A nanobody against a type 12 methyltransferase from Litoreibacter

Our target is a type 12 methyltransferase from Litoreibacter, or possibly one domain of that protein. The site is largely helical. A stretch near the start of the chain offers aromatic and aliphatic side chains among many acidic ones, and residues from later strands, loops and helices complete the surface.

Target sequence: MADKFLDKVYETTGEDATRKLYDEWSESYDAEIAENGYQTPARLARAMAQVSHDLTKPLLDYGCGTGLSGGALKSAGFITIDGADPSTGMLSQARETGHFRNLIELDLSKPLPFQTGDYHAITAIGVISTGAGPASLMDTLMNLLPSGGLFGFSLNDHALEDADYLAGVARLQDAGHLARFKEYGDHLPKMGLKSMIYVFEKK

Starting nanobody: EVQLVESGGGLVQPGRSLTLSCAASGFTVRNTILGWYRQAPGKQRELVAAISRSRTKYADSVKGRFTISRDNAKNSIYLQMNSLRPEDTALYYCAALFIIERYPYWGQGTQVTVSS

Every structure and outcome we discuss is a computed prediction, and none comes from an experiment. Residues are numbered sequentially along each chain, rather than by an antibody convention.

In the starting model, the binder's CDR1 touches the target from Leu21 to Glu35, while CDR2 gathers around target Trp25. CDR3 lies across target Tyr22, Tyr29 and Glu32 and reaches over to Asn156 and His187. Each trial makes a mutation in the best design so far, which we call the parent sequence.

Trial 1. Bearing the Ser52Asn mutation, the binder is predicted to bind the target more strongly. In CDR2, serine simply rests against target Trp25. Asparagine keeps that contact and adds hydrogen bonds to target Glu27 and Ser28. Its amide reaches farther than a hydroxyl, which probably lets it meet the polar groups beside the ring. Asn52 becomes part of the parent sequence.

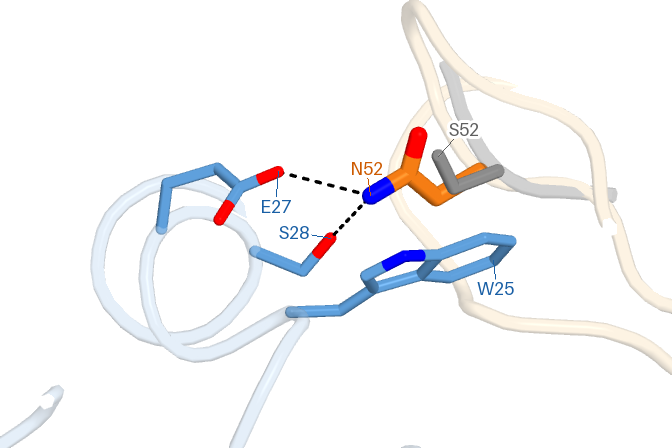
Ser52Asn, with the old side chain in gray, the new one in orange, and target Trp25, Glu27 and Ser28 in blue. These views use one predicted model apiece and draw its polar contacts as dashes; the text goes by what most predictions agree on, which may be fewer bonds.

Trial 2. With Leu97Ile in place, the target is predicted to be engaged less well than by the parent sequence. This CDR3 residue leans on target Tyr22 in either form, so the contacts alone do not explain the loss. Branching closer to the backbone may fit less comfortably here. We keep Leu97.

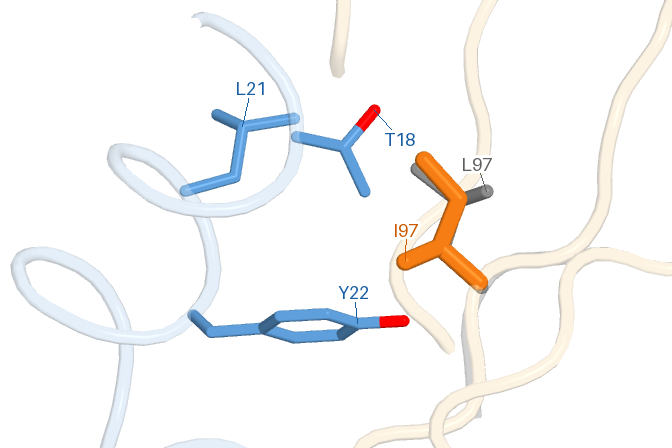
Leu97Ile beside target Thr18, Leu21 and Tyr22.

Trial 3. Under Ala50Tyr, the computed affinity falls sharply. The CDR2 alanine tucks against target Leu21 and Trp25, whereas tyrosine meets Val9 and the binder shifts position. Binder Tyr37 trades its hydrogen bond to target Thr18 for contact with Phe5, and binder Arg53 gains a salt bridge to target Glu27. Meanwhile, binder Leu47 and Asn52 come away from target Ala17 and Trp25, respectively. The ring seems too large for the original arrangement, and Ala50 stays.

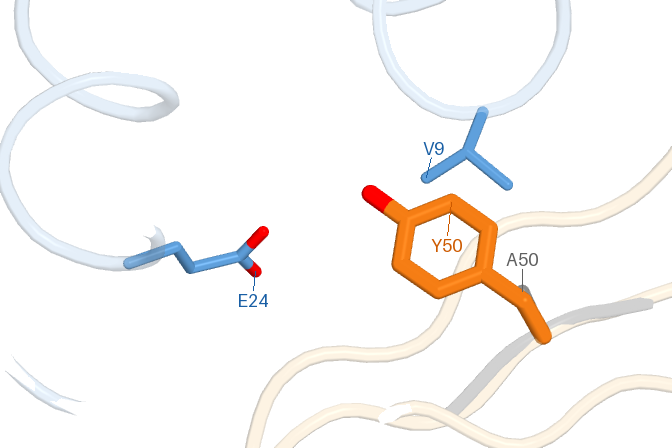
Ala50Tyr with target Val9 and Glu24, the old binder superimposed on the new pose.

Trial 4. Bearing Asn31Thr, the binder is expected to bind with about the same strength. Both versions of this CDR1 residue touch target Ala31 and Glu35, but threonine gives up the hydrogen bond to Glu35. That bond apparently adds little, perhaps because water can serve the carboxylate equally well. The parent sequence retains Asn31.

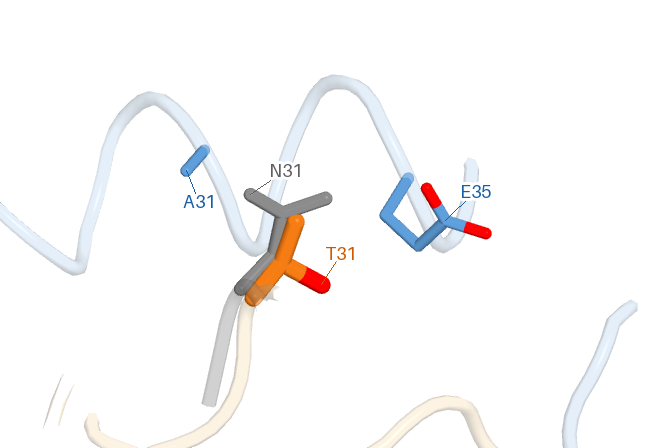
Asn31Thr next to target Ala31 and Glu35.

Trial 5. With Ile51Phe in place, the model has the target engaged about as well as by the parent sequence. Either side chain at this CDR2 position only grazes target Trp25, so the added ring seems to have little to work with. Neighbouring binder Ala50 loses contact with target Leu21 at no clear cost. The mutation is not carried forward.

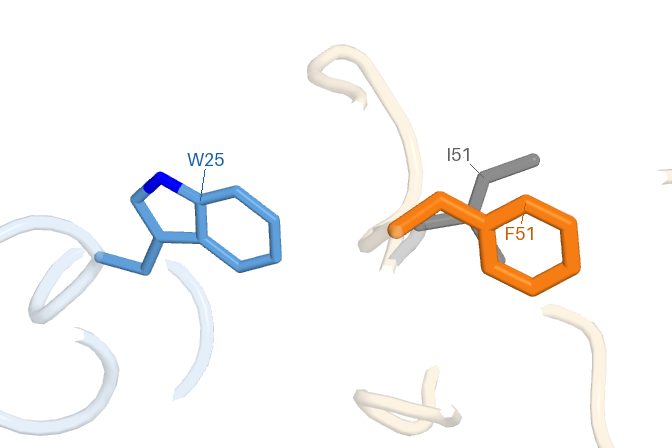
Ile51Phe and target Trp25.

Trial 6. Under Ile99Thr, the predicted affinity hardly moves. In CDR3, isoleucine lies against target Tyr22, Ser26, Ser28 and Tyr29, and its backbone hydrogen-bonds to Glu32. Threonine keeps the tyrosine contacts and the backbone bond, loses the serines, and adds hydrogen bonds to Glu32 and the backbone of Tyr29. The polar gains may roughly offset the lost packing. We stay with Ile99.

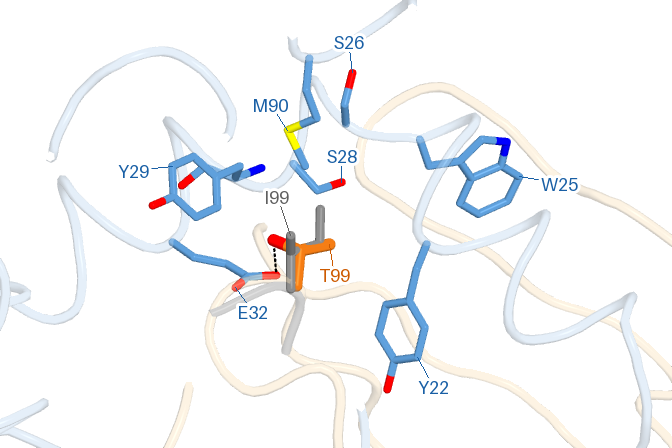
Ile99Thr among target residues including Tyr22, Ser26, Ser28, Tyr29 and Glu32.

Trial 7. Bearing Arg55His, the binder holds the target less strongly in the prediction. This CDR2 arginine lies along target Trp25, forms a salt bridge with Glu27 and hydrogen-bonds to the backbone of Glu24. Histidine keeps only the tryptophan contact, and binder Asn52 also loses its bond to target Ser28. A shorter, mostly neutral side chain probably serves this acidic patch poorly. Arg55 remains.

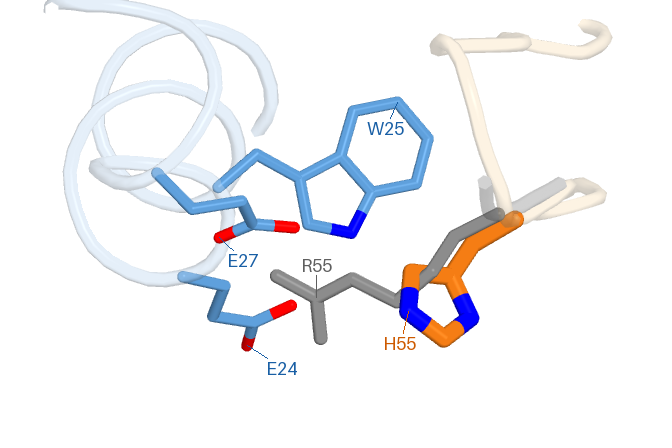
Arg55His alongside target Glu24, Trp25 and Glu27.

Trial 8. With Asn52Ile in place, predicted engagement of the target is far worse than with the parent sequence. The variant cannot be placed reliably on the target, so we have no new contacts to read. An isoleucine side chain cannot supply the hydrogen bonds to target Glu27 and Ser28, and its branch near the backbone may crowd the site. We keep Asn52.

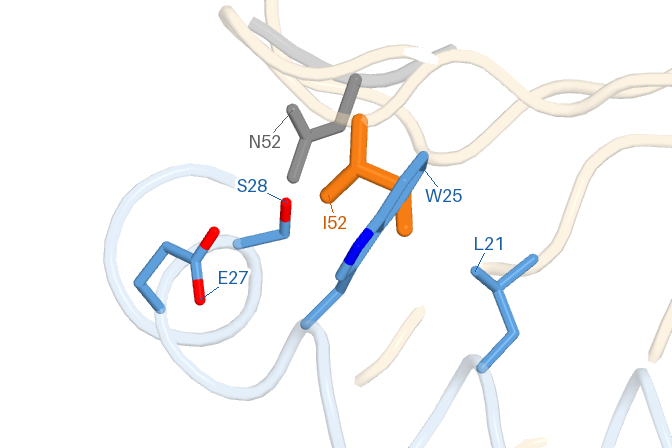
Asn52Ile overlaid on the parent's pose, with target Leu21, Trp25, Glu27 and Ser28.

Trial 9. Under Ala50Trp, the modelled affinity drops steeply. Alanine's fit against target Leu21 and Trp25 gives way to a complex too uncertain to interpret. Taken with the tyrosine result, this suggests that the space suits a methyl group and cannot take a large aromatic ring. Ala50 is retained.

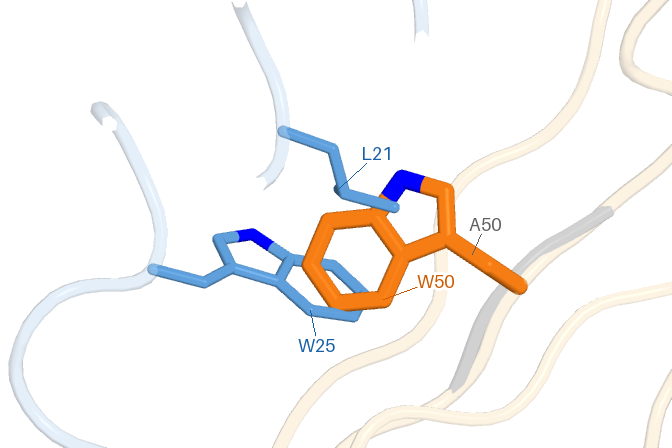
Ala50Trp overlaid on the parent's pose, with target Leu21 and Trp25.

Trial 10. Bearing Ile33Trp, the binder is predicted to bind much less strongly. In the parent, this CDR1 isoleucine sits against target Trp25 and Ser28. With tryptophan, the model finds no dependable binding arrangement. Excess bulk is again a plausible cause, though it is the only replacement tried here. Ile33 stays.

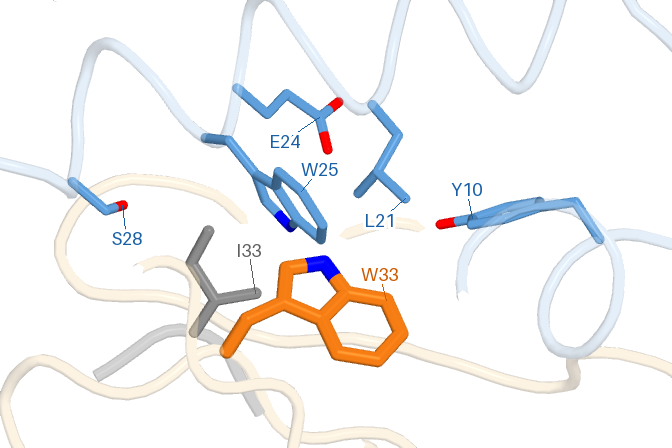
Ile33Trp with target Tyr10, Leu21, Glu24, Trp25 and Ser28.

Trial 11. With Glu101Thr in place, we expect the target to be engaged far less well than by the parent sequence. The CDR3 glutamate hydrogen-bonds to target Asn156 and His187 and touches Leu188, while the threonine variant's position on the target is uncertain. Threonine is shorter and uncharged, and either difference might deprive the loop of an anchor. The mutation is set aside.

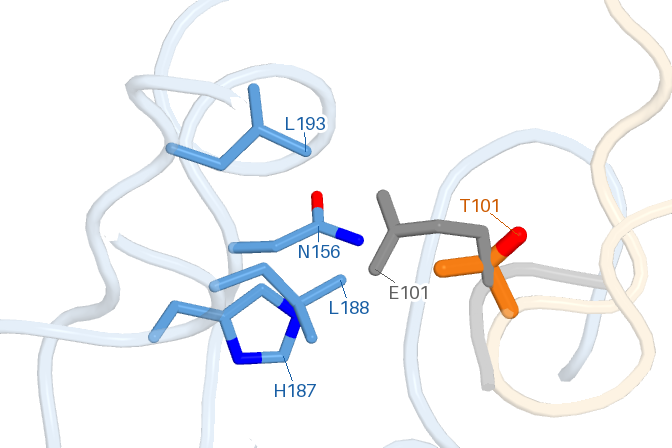
Glu101Thr with target Asn156, His187, Leu188 and Leu193.

Trial 12. Under Leu97Met, the computed affinity moves downward. Methionine preserves leucine's contact with target Tyr22 and also reaches Thr18 and Leu21, so touching more residues is no guarantee of improvement. The contacts leave the decline unexplained, but alongside the isoleucine result it suggests that leucine's particular shape suits this CDR3 position. Leu97 remains.

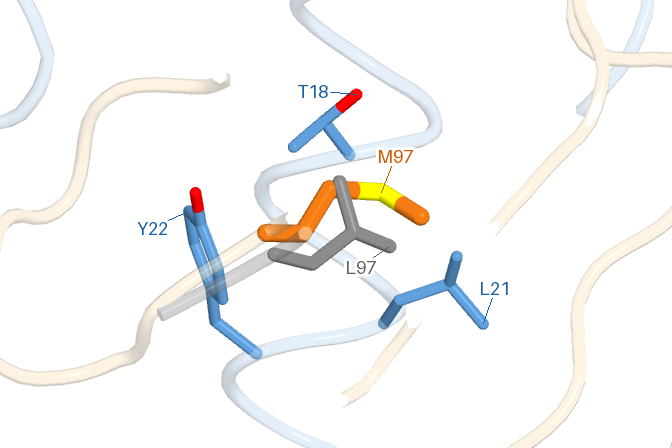
Leu97Met near target Thr18, Leu21 and Tyr22.

Trial 13. Bearing Asn52Lys, the binder is modelled as binding less strongly. Lysine maintains the contact with target Trp25 and the hydrogen bond to Ser28, but bonds to the backbone of Trp25 in place of Glu27. Elsewhere, binder Leu97 picks up target Leu21, while binder Asn31, Ile33 and Ile99 lose target Ala31, Ser28 and Tyr22, respectively. The long chain may satisfy some polar partners while disturbing the surrounding fit. We keep asparagine.

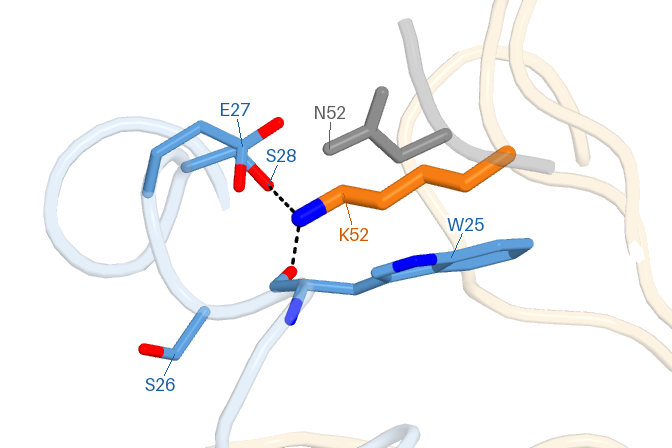
Asn52Lys beside target Trp25, Ser26, Glu27 and Ser28.

Trial 14. With Asn52Val in place, the target is predicted to be held far more weakly than by the parent sequence. No trustworthy placement emerges to compare with asparagine's contacts at target Trp25, Glu27 and Ser28. Valine is smaller than isoleucine yet also fares badly, which points to their shared nonpolar character or beta branching more than to size. Asn52 stays.

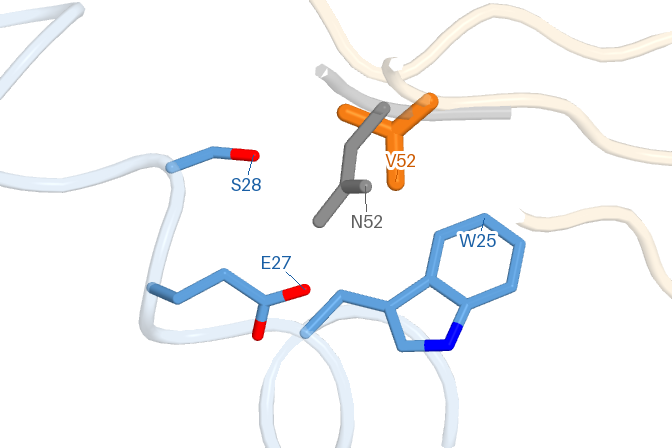
Asn52Val with target Trp25, Glu27 and Ser28.

Trial 15. Under Glu101Asp, the predicted affinity moves upward. Aspartate preserves the hydrogen bonds to target Asn156 and His187 and now nestles against both, giving up Leu188. The framework also gains contacts: binder Gln44 meets target Gly14, binder Arg45 forms a salt bridge with target Glu15, and binder Trp106 touches that same glutamate. The shorter side chain may let the nanobody settle closer, and it suggests that threonine's problem is more the missing carboxylate than length. Asp101 is carried forward.

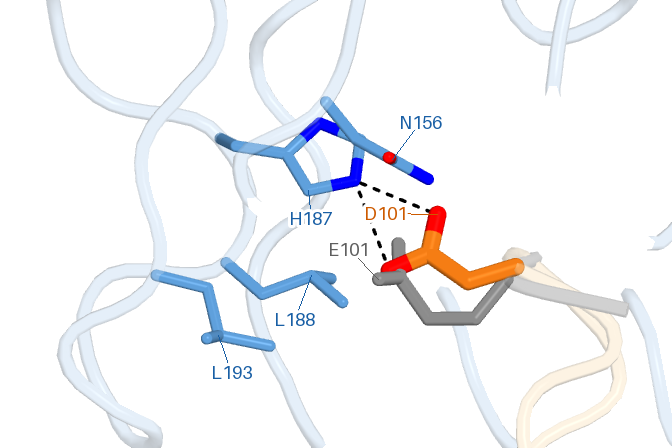
Glu101Asp with target Asn156, His187, Leu188 and Leu193.

The best design overall is Ser52Asn/Glu101Asp. It is predicted to bind far better than the starting nanobody, although confidence in its modelled interface is only moderate.

Final nanobody: EVQLVESGGGLVQPGRSLTLSCAASGFTVRNTILGWYRQAPGKQRELVAAINRSRTKYADSVKGRFTISRDNAKNSIYLQMNSLRPEDTALYYCAALFIIDRYPYWGQGTQVTVSS

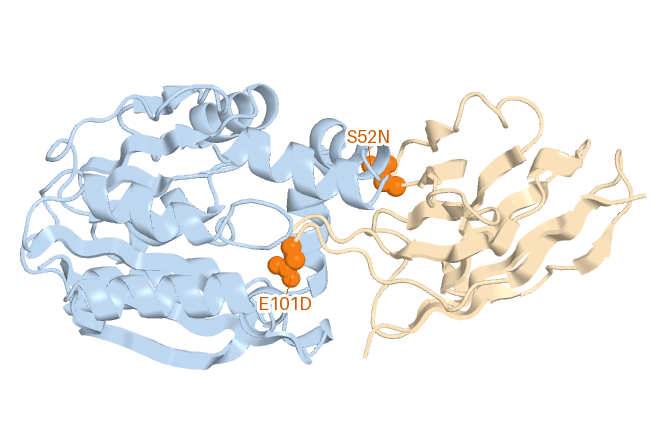
The final complex, with the target in pale blue, the binder in pale orange and the Ser52Asn/Glu101Asp side chains as orange spheres.

So what does this target want from a binder? Around target Leu21 and Trp25, the predictions favor modest nonpolar side chains, with Ala50 and Ile33 on the binder. At the polar edge of that patch, they favor binder Asn52 for hydrogen bonding to target Glu27 and Ser28, and binder Arg55 for its reach and positive charge. In CDR3, they prefer Leu97 against target Tyr22 and a carboxylate at position 101, best as aspartate, facing target Asn156 and His187. Binder Phe98, Ile100, Arg102 and Tyr103 also line the modelled interface but are untested, while positions 31, 51 and 99 each tolerate the one alternative tried.

The predictions argue most strongly against large aromatics at binder positions 33 and 50, beta-branched hydrophobic residues at 52, and trading the acid at 101 for threonine. They also disfavor lysine at 52, histidine at 55, and isoleucine or methionine at 97. What they reward here is compact packing, flanked by polar side chains just long enough to meet their partners.